Interviewer: What is the target, and where does the binder sit?

Designer: It is an HTH araC/xylS-type domain-containing protein from Steroidobacteraceae, possibly just one domain of it. The binder, an antibody Fv, covers helices and adjoining loops where aromatic side chains lie among charged ones. Every structure and effect described here comes from computational prediction, not measurement.

Interviewer: The target sequence is: MNQQMPFTAQIVPSVSSPPRPELPLWKSRRVKEYIDSNLDRPIRNSELADVARLSRSHFCRAFHNSTGNPPHEYIIRRRIERAQQLMRSTRTPLNQIALECGLVDQAHLARLFRRIVGVTPRAWRTAQVGTT

The starting antibody, numbered sequentially along each chain, is: VH: DVQLQESGPSLVKPSQTLSLTCSVTGDSAPDEPWSWIRKFPGNRLEYMGYVDPSGNTFYNPSLKSRISITRDTSKNQYYLDLNSVTTEDTATYYCANDPLVYWGQGTLVTVSA VL: DIVLTQSPATLSVTPGNSVSLSCRASQSIGRYLHWYQQKSHESPRLLIKYVKRLESGIPSRFSGSGSGTDFTLSINSVETEDFGMYFCQQTKRENLTFGGGTKLEIK

Modelled complex:
Amino acid sequence: MNQQMPFTAQIVPSVSSPPRPELPLWKSRRVKEYIDSNLDRPIRNSELADVARLSRSHFCRAFHNSTGNPPHEYIIRRRIERAQQLMRSTRTPLNQIALECGLVDQAHLARLFRRIVGVTPRAWRTAQVGTT
Amino acid sequence: DVQLQESGPSLVKPSQTLSLTCSVTGDSAPDEPWSWIRKFPGNRLEYMGYVDPSGNTFYNPSLKSRISITRDTSKNQYYLDLNSVTTEDTATYYCANDPLVYWGQGTLVTVSA
Amino acid sequence: DIVLTQSPATLSVTPGNSVSLSCRASQSIGRYLHWYQQKSHESPRLLIKYVKRLESGIPSRFSGSGSGTDFTLSINSVETEDFGMYFCQQTKRENLTFGGGTKLEIK
Repeated sequence: MNQQMPFTAQIVPSVSSPPRPELPLWKSRRVKEYIDSNLDRPIRNSELADVARLSRSHFCRAFHNSTGNPPHEYIIRRRIERAQQLMRSTRTPLNQIALECGLVDQAHLARLFRRIVGVTPRAWRTAQVGTT
Repeated sequence: DVQLQESGPSLVKPSQTLSLTCSVTGDSAPDEPWSWIRKFPGNRLEYMGYVDPSGNTFYNPSLKSRISITRDTSKNQYYLDLNSVTTEDTATYYCANDPLVYWGQGTLVTVSA
Repeated sequence: DIVLTQSPATLSVTPGNSVSLSCRASQSIGRYLHWYQQKSHESPRLLIKYVKRLESGIPSRFSGSGSGTDFTLSINSVETEDFGMYFCQQTKRENLTFGGGTKLEIK
């Protein structure tokens, strides 16, 4: 029986490297729950590290490895997602939505929203009314 | 939906080991820690400890020499052993998930000669 | 260990009135404070996590506030179904601790 070099089974490119630190799924869920529960105010990496019971530097590496994002970028994306939720389900003005999502003002919301979503909050909200 | 049921003896003699089983049914148990909590007469709640999905444990320091929390992932069951009990261990015992959202119904254990 | 002191121990209230329950921590616990309700012959029920985040299905008449060492659970317009025990609980340390409870009773 002749076995070709299987590209799926033979990829262990660096056994000599230690595994990168990752968060266990349950710690990742705890941290994400803390983030979602505190989006309306500043969240420091030290708070998240405390939730995970890790040092700050260990937590930041493990979180990035597990989620694909550094904590600050993950938080920004969650804030934008919360803002989208509020835009769909309420008639709350954008300036108030910004504050409820832990952002400084409507301009701050607009800059982050455009970066993440690709359009302004107002344009996005108008399009949602048309589909809802 | 997760359902939890504690089972074990309702009466244990002093100096014996109290052994309880938490049986978990539903959709989420294998990938989170599982905790034991007890409520004494007079409504005082005490956190006893947990076992995580890897088998690592945390125990309340006040119980550390007497307590063991273990799991059997194939049966989706979690076990509490409390050694050398006294009448002061009389309580209602609960199992709960992390972060204590789903709780069992509780089982009253009386320690009495 | 972090000691949580709840006051008052018992609070008598007529349905329709509003109440506030106090929880004080022996050291700062940031916002790692949660609230549970327990009615007679029932298991504890999570009401509020991280000071003010309502758990799914909890009525909006419940609210939480505070930080650091001083925390409050507020019930606006108490309903008959709200009577029972209320416990605060901290997750700042791995050794979770509960407050002694406040009994909310009809009067």

The first variant combines VH D52L and VL R53Y. What happens?

Designer: VH D52 in CDR-H2 only grazes target W26. VL R53 in CDR-L2 hydrogen-bonds to the backbone of target D36, rests against S37 and lies near R82. The pair is predicted to be strongly deleterious. No reliable binding arrangement emerges, so contacts cannot explain the loss, and neither edit can be singled out.

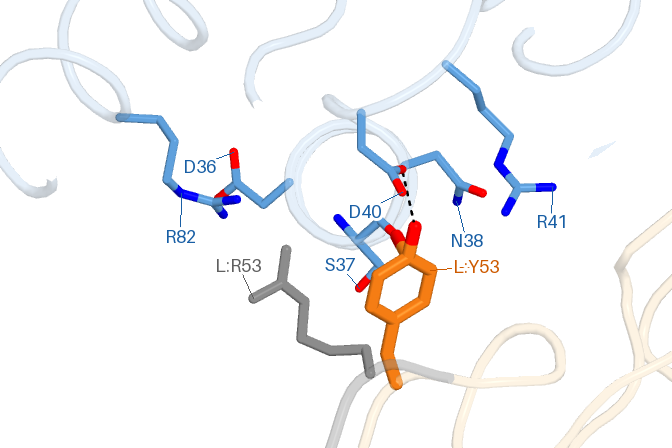
VL R53Y is shown near target D36, S37 and R82, with the old side chain gray, the new one orange and target residues blue. Here and below, any dashes link polar atoms that lie close in one sampled model; some don't hold up in repeat predictions, and the text doesn't count them.

Interviewer: What about VL R53T alone, replacing that same arginine beside target D36 and S37?

Designer: That is expected to enhance affinity, and the variant becomes the parent sequence. Threonine only brushes target S37 and gives up the bond to D36. Removing a positive charge near target R82 plausibly outweighs the lost contact, though the tyrosine variant also removes it, so side-chain size or the accompanying edit may matter there.

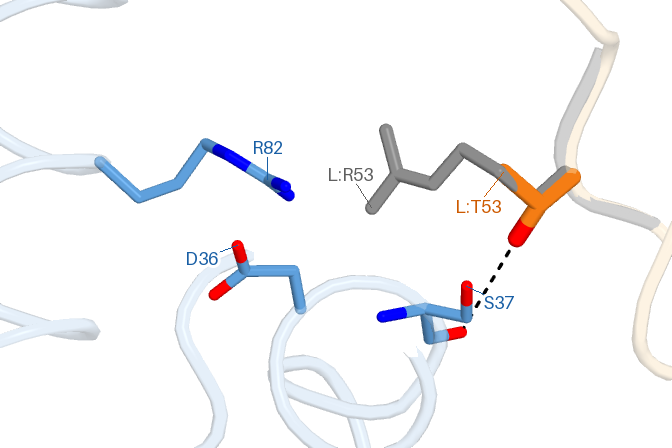
VL R53T is shown with target D36, S37 and R82.

Interviewer: How do VH P53Y and VH D98E fare together?

Designer: VH P53 lies against target W26, while VH D98 in CDR-H3 forms a salt bridge with target R30. This variant is expected to be a much weaker binder. Glutamate keeps the bridge, but tyrosine finds no lasting contact, and new contacts from VH D31 to target L25 and W26 do not compensate. Losing the proline's fit against tryptophan may be the cost, although the longer acid could contribute.

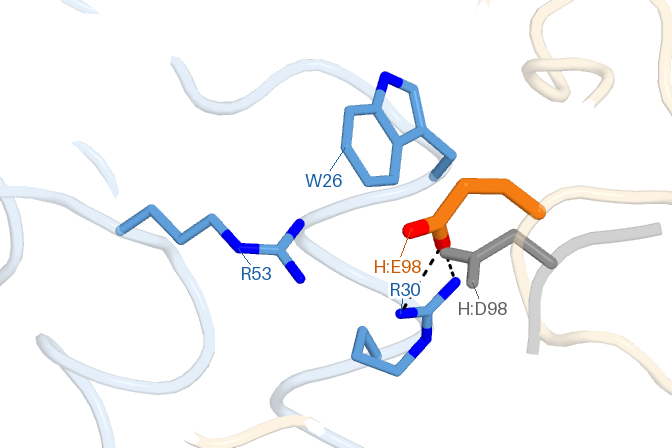
VH D98E is shown with target W26, R30 and R53.

Interviewer: And VL R93Q, in CDR-L3?

Designer: VL R93 hydrogen-bonds through its backbone to target R53. The edit is predicted to be neutral, so the parent sequence stays. Glutamine keeps that bond, and a salt bridge appears between VH E32 and target R29. A main-chain contact probably depends little on which of these side chains is attached.

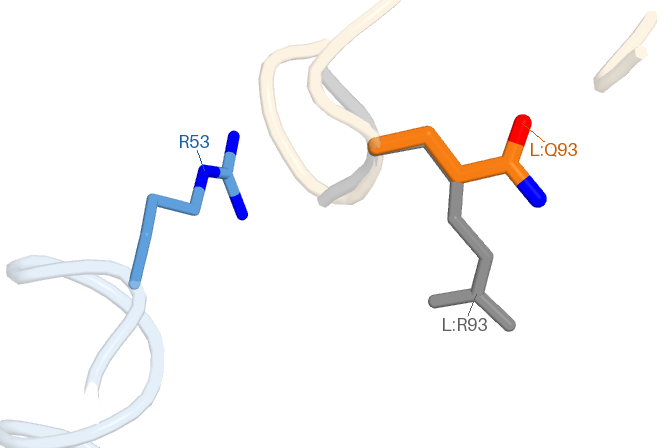
VL R93Q is shown with target R53.

Interviewer: What comes of VH G55D with VL Y32R?

Designer: VH G55 has no consistent target contact. VL Y32 in CDR-L1 lies against target Y34, D50 and V51 and hydrogen-bonds to the backbone of E47. Predicted affinity is about unchanged, and neither edit is kept. Arginine still meets Y34 and V51 and forms a salt bridge with D50, but it approaches target R53, so attraction and repulsion may cancel. The bridge from VH E32 to target R29 appears here too.

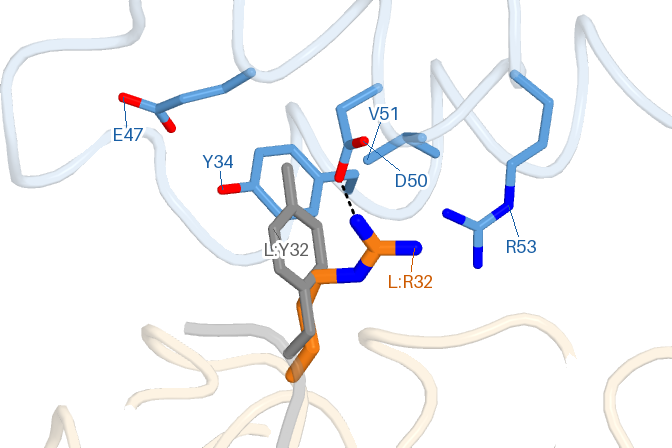
VL Y32R is shown with target Y34, E47, D50, V51 and R53.

Interviewer: What does VL E94L do?

Designer: This CDR-L3 glutamate makes only glancing contact with target R53. Replacing it is expected to reduce affinity sharply, even though leucine settles against that arginine and VH E32 again pairs with target R29. The likely lesson is that a negative charge near target R53 is worth more than added nonpolar contact.

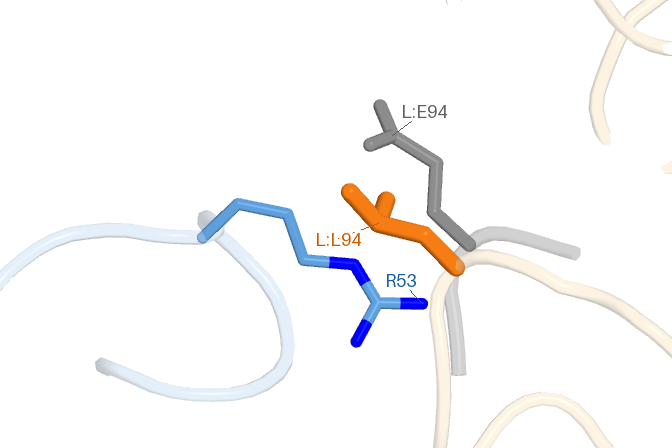
VL E94L is shown with target R53.

Interviewer: And VH P99S together with VL Y32M?

Designer: VH P99 in CDR-H3 just brushes target E33, and VL Y32 touches target Y34, E47, D50 and V51. The combination is predicted to be beneficial, and both edits join VL R53T in the parent sequence. Serine makes no stable contact, while methionine retains only Y34 and V51. A flexible, nonpolar side chain may suit that patch better, or serine may ease the shape of its loop. The two contributions cannot be separated here.

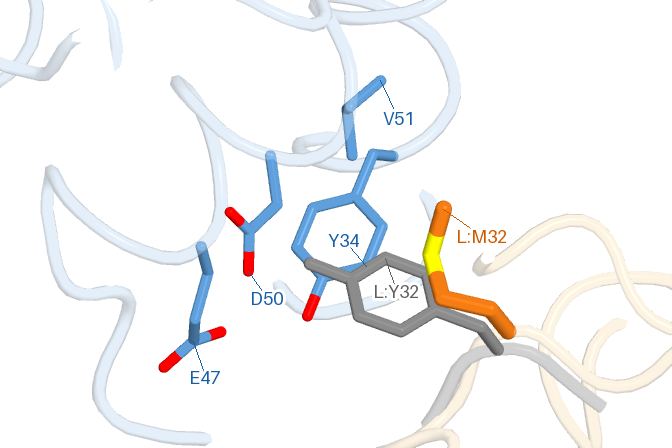
VL Y32M is shown with target Y34, E47, D50 and V51.

Interviewer: What if VL T91D is paired with VL R93Q?

Designer: Both original residues use their backbones to hydrogen-bond to target R53. The predicted effect is neutral, and the pair is not carried forward. Both bonds persist, which suggests that the loop's path matters more here than these side chains.

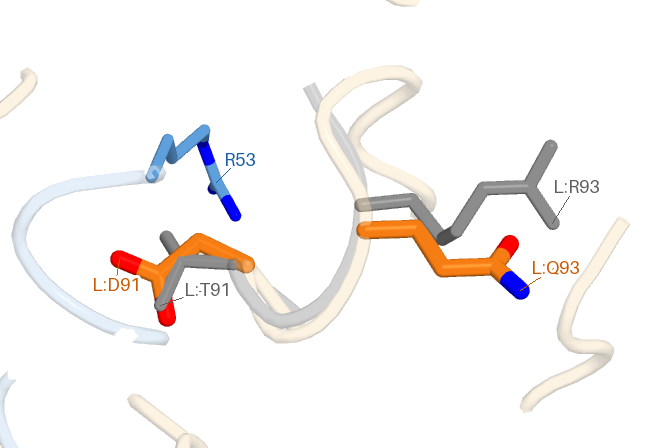
VL T91D and VL R93Q are shown with target R53.

Interviewer: How about VH P33I with VL R31Q?

Designer: VH P33 in CDR-H1 rests on target W26. VL R31 in CDR-L1 hydrogen-bonds to target N38 and lies against R41, despite their like charges. A weaker binder is expected. Isoleucine still touches W26, and VH D31 gains contact with target L25. Glutamine meets target Y34, N38 and R41 but lacks the hydrogen bond. Losing either that bond or proline's rigidity could account for the decline.

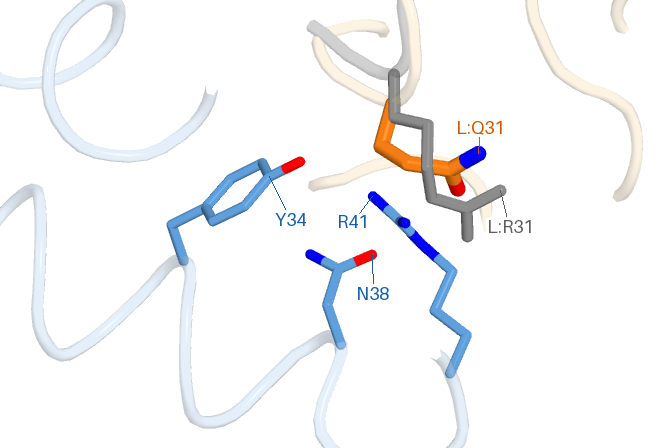
VL R31Q is shown with target Y34, N38 and R41.

Interviewer: What happens with VH D98E and VL K49R?

Designer: VH D98 pairs with target R30, and the framework residue VL K49 lies against target E33 in a salt bridge. Although both edits preserve charge, together they are predicted to be deleterious. Both bridges survive, and glutamate also reaches target W26 and R53. However, VH P53 loses its contact with W26, and VL K92 loses its backbone bond to target R53. The larger side chains may nudge neighboring contacts out of place.

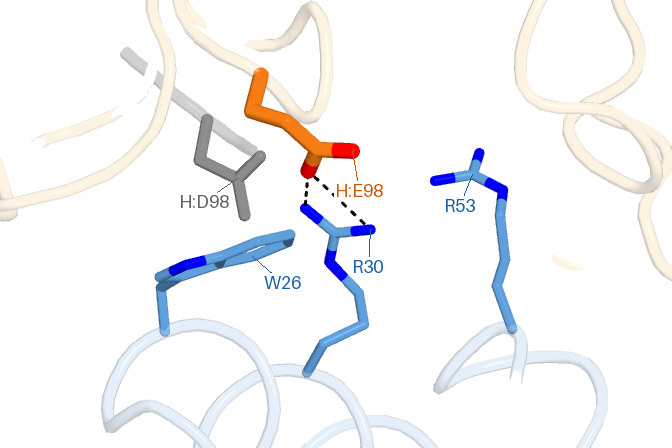
VH D98E is shown with target W26, R30 and R53.

Interviewer: And the glycine edits VL R31G and VL E94G?

Designer: VL R31 contacts target N38 and R41, and in the current parent sequence VL E94 lies against target R53. A large reduction in affinity is expected. VL G31 has no persistent contact, and VL G94 hardly reaches the arginine. Lost contacts, lost charge and looser loops could all contribute.

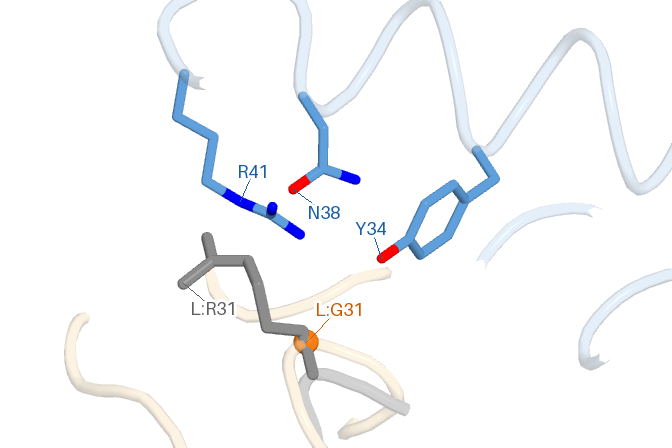
VL R31G is shown with target Y34, N38 and R41.

Interviewer: What about VH S99P with VL T53R, restoring the starting residues there?

Designer: VH S99 has no regular partner on the target, while VL T53 now hydrogen-bonds to target S37. The reversal is predicted to be deleterious, so serine and threonine stay. Proline makes no lasting contact, and arginine both touches and hydrogen-bonds to S37, so the contacts offer no clear explanation. The result agrees with the earlier preference for threonine, without isolating either edit.

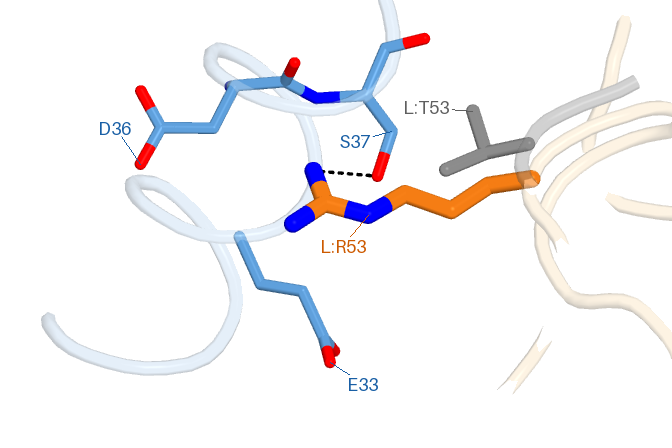
VL T53R is shown with target E33, D36 and S37.

Interviewer: How does VL T91D behave alone?

Designer: The threonine's backbone bonds to target R53. This variant is expected to bind about as well as the parent sequence, which is retained. Aspartate preserves the bond but gains no salt bridge, so simply adding an acid near that arginine seems insufficient.

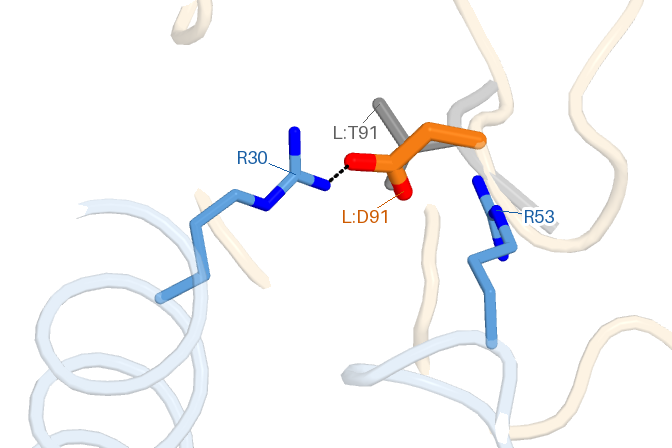
VL T91D is shown with target R30 and R53.

Interviewer: And VL R93Q alone, on this parent sequence?

Designer: VL R93 still bonds to target R53 through its backbone. Again the edit is predicted to be neutral and is not kept. Glutamine makes the same bond, consistent with a main-chain role.

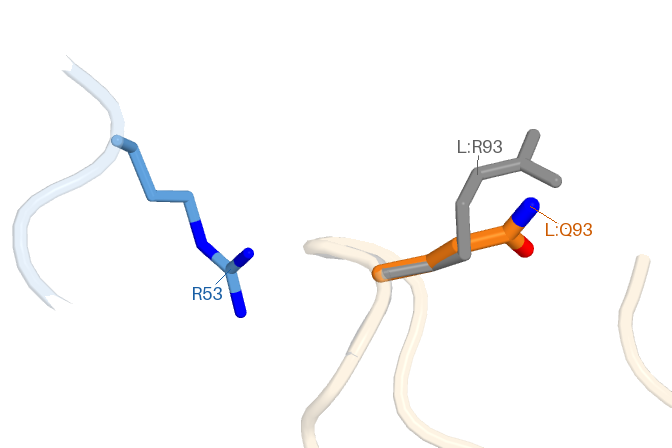
VL R93Q is shown with target R53, with the old binder laid onto the new pose.

Interviewer: Which design comes out best overall?

Designer: The one carrying VL R53T, VL Y32M and VH P99S. It is expected to be a much stronger binder than the starting antibody, and its interface is modelled with confidence.

Its sequence is: VH: DVQLQESGPSLVKPSQTLSLTCSVTGDSAPDEPWSWIRKFPGNRLEYMGYVDPSGNTFYNPSLKSRISITRDTSKNQYYLDLNSVTTEDTATYYCANDSLVYWGQGTLVTVSA VL: DIVLTQSPATLSVTPGNSVSLSCRASQSIGRMLHWYQQKSHESPRLLIKYVKTLESGIPSRFSGSGSGTDFTLSINSVETEDFGMYFCQQTKRENLTFGGGTKLEIK

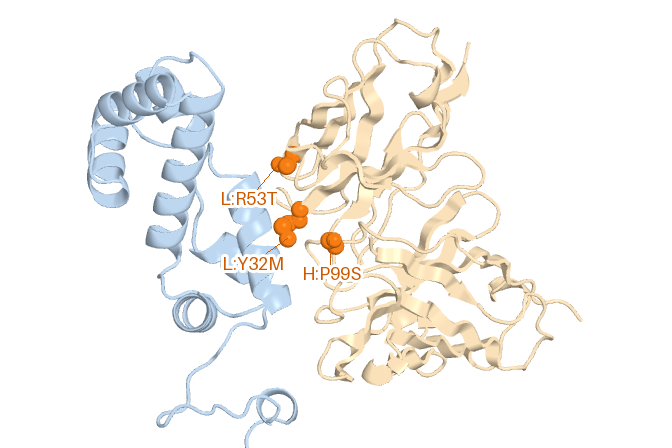
The whole final complex is shown with the target pale blue, the binder pale orange and side chains that differ from the start as orange spheres.

Interviewer: So what does this target want from a binder?

Designer: The predictions favor nonpolar contact at two patches: prolines at VH 33 and 53 against target W26, and methionine at VL 32 against target Y34 and V51, a choice seen to help in company with serine at VH 99. VL Y50 adds an aromatic surface across target E33, Y34 and S37.

Around those patches, they favor matched charges: VH D98 with target R30, and VL K49, K52 and K92 with target E33, D40 and D50, respectively. Target R53 is held by the backbone of VL 91 to 93, with an acid preferred at VL 94. The side chains at VL 91 and 93 tolerate the polar replacements tried. A small, polar threonine suits VL 53 beside target S37, and arginine at VL 31 supplies a hydrogen bond to target N38.

The predictions argue against removing the acid at VL 94, enlarging VH D98 and VL K49 together, or returning arginine to VL 53. They also suggest caution with VL R31 and the two prolines at target W26, although that evidence comes from paired edits.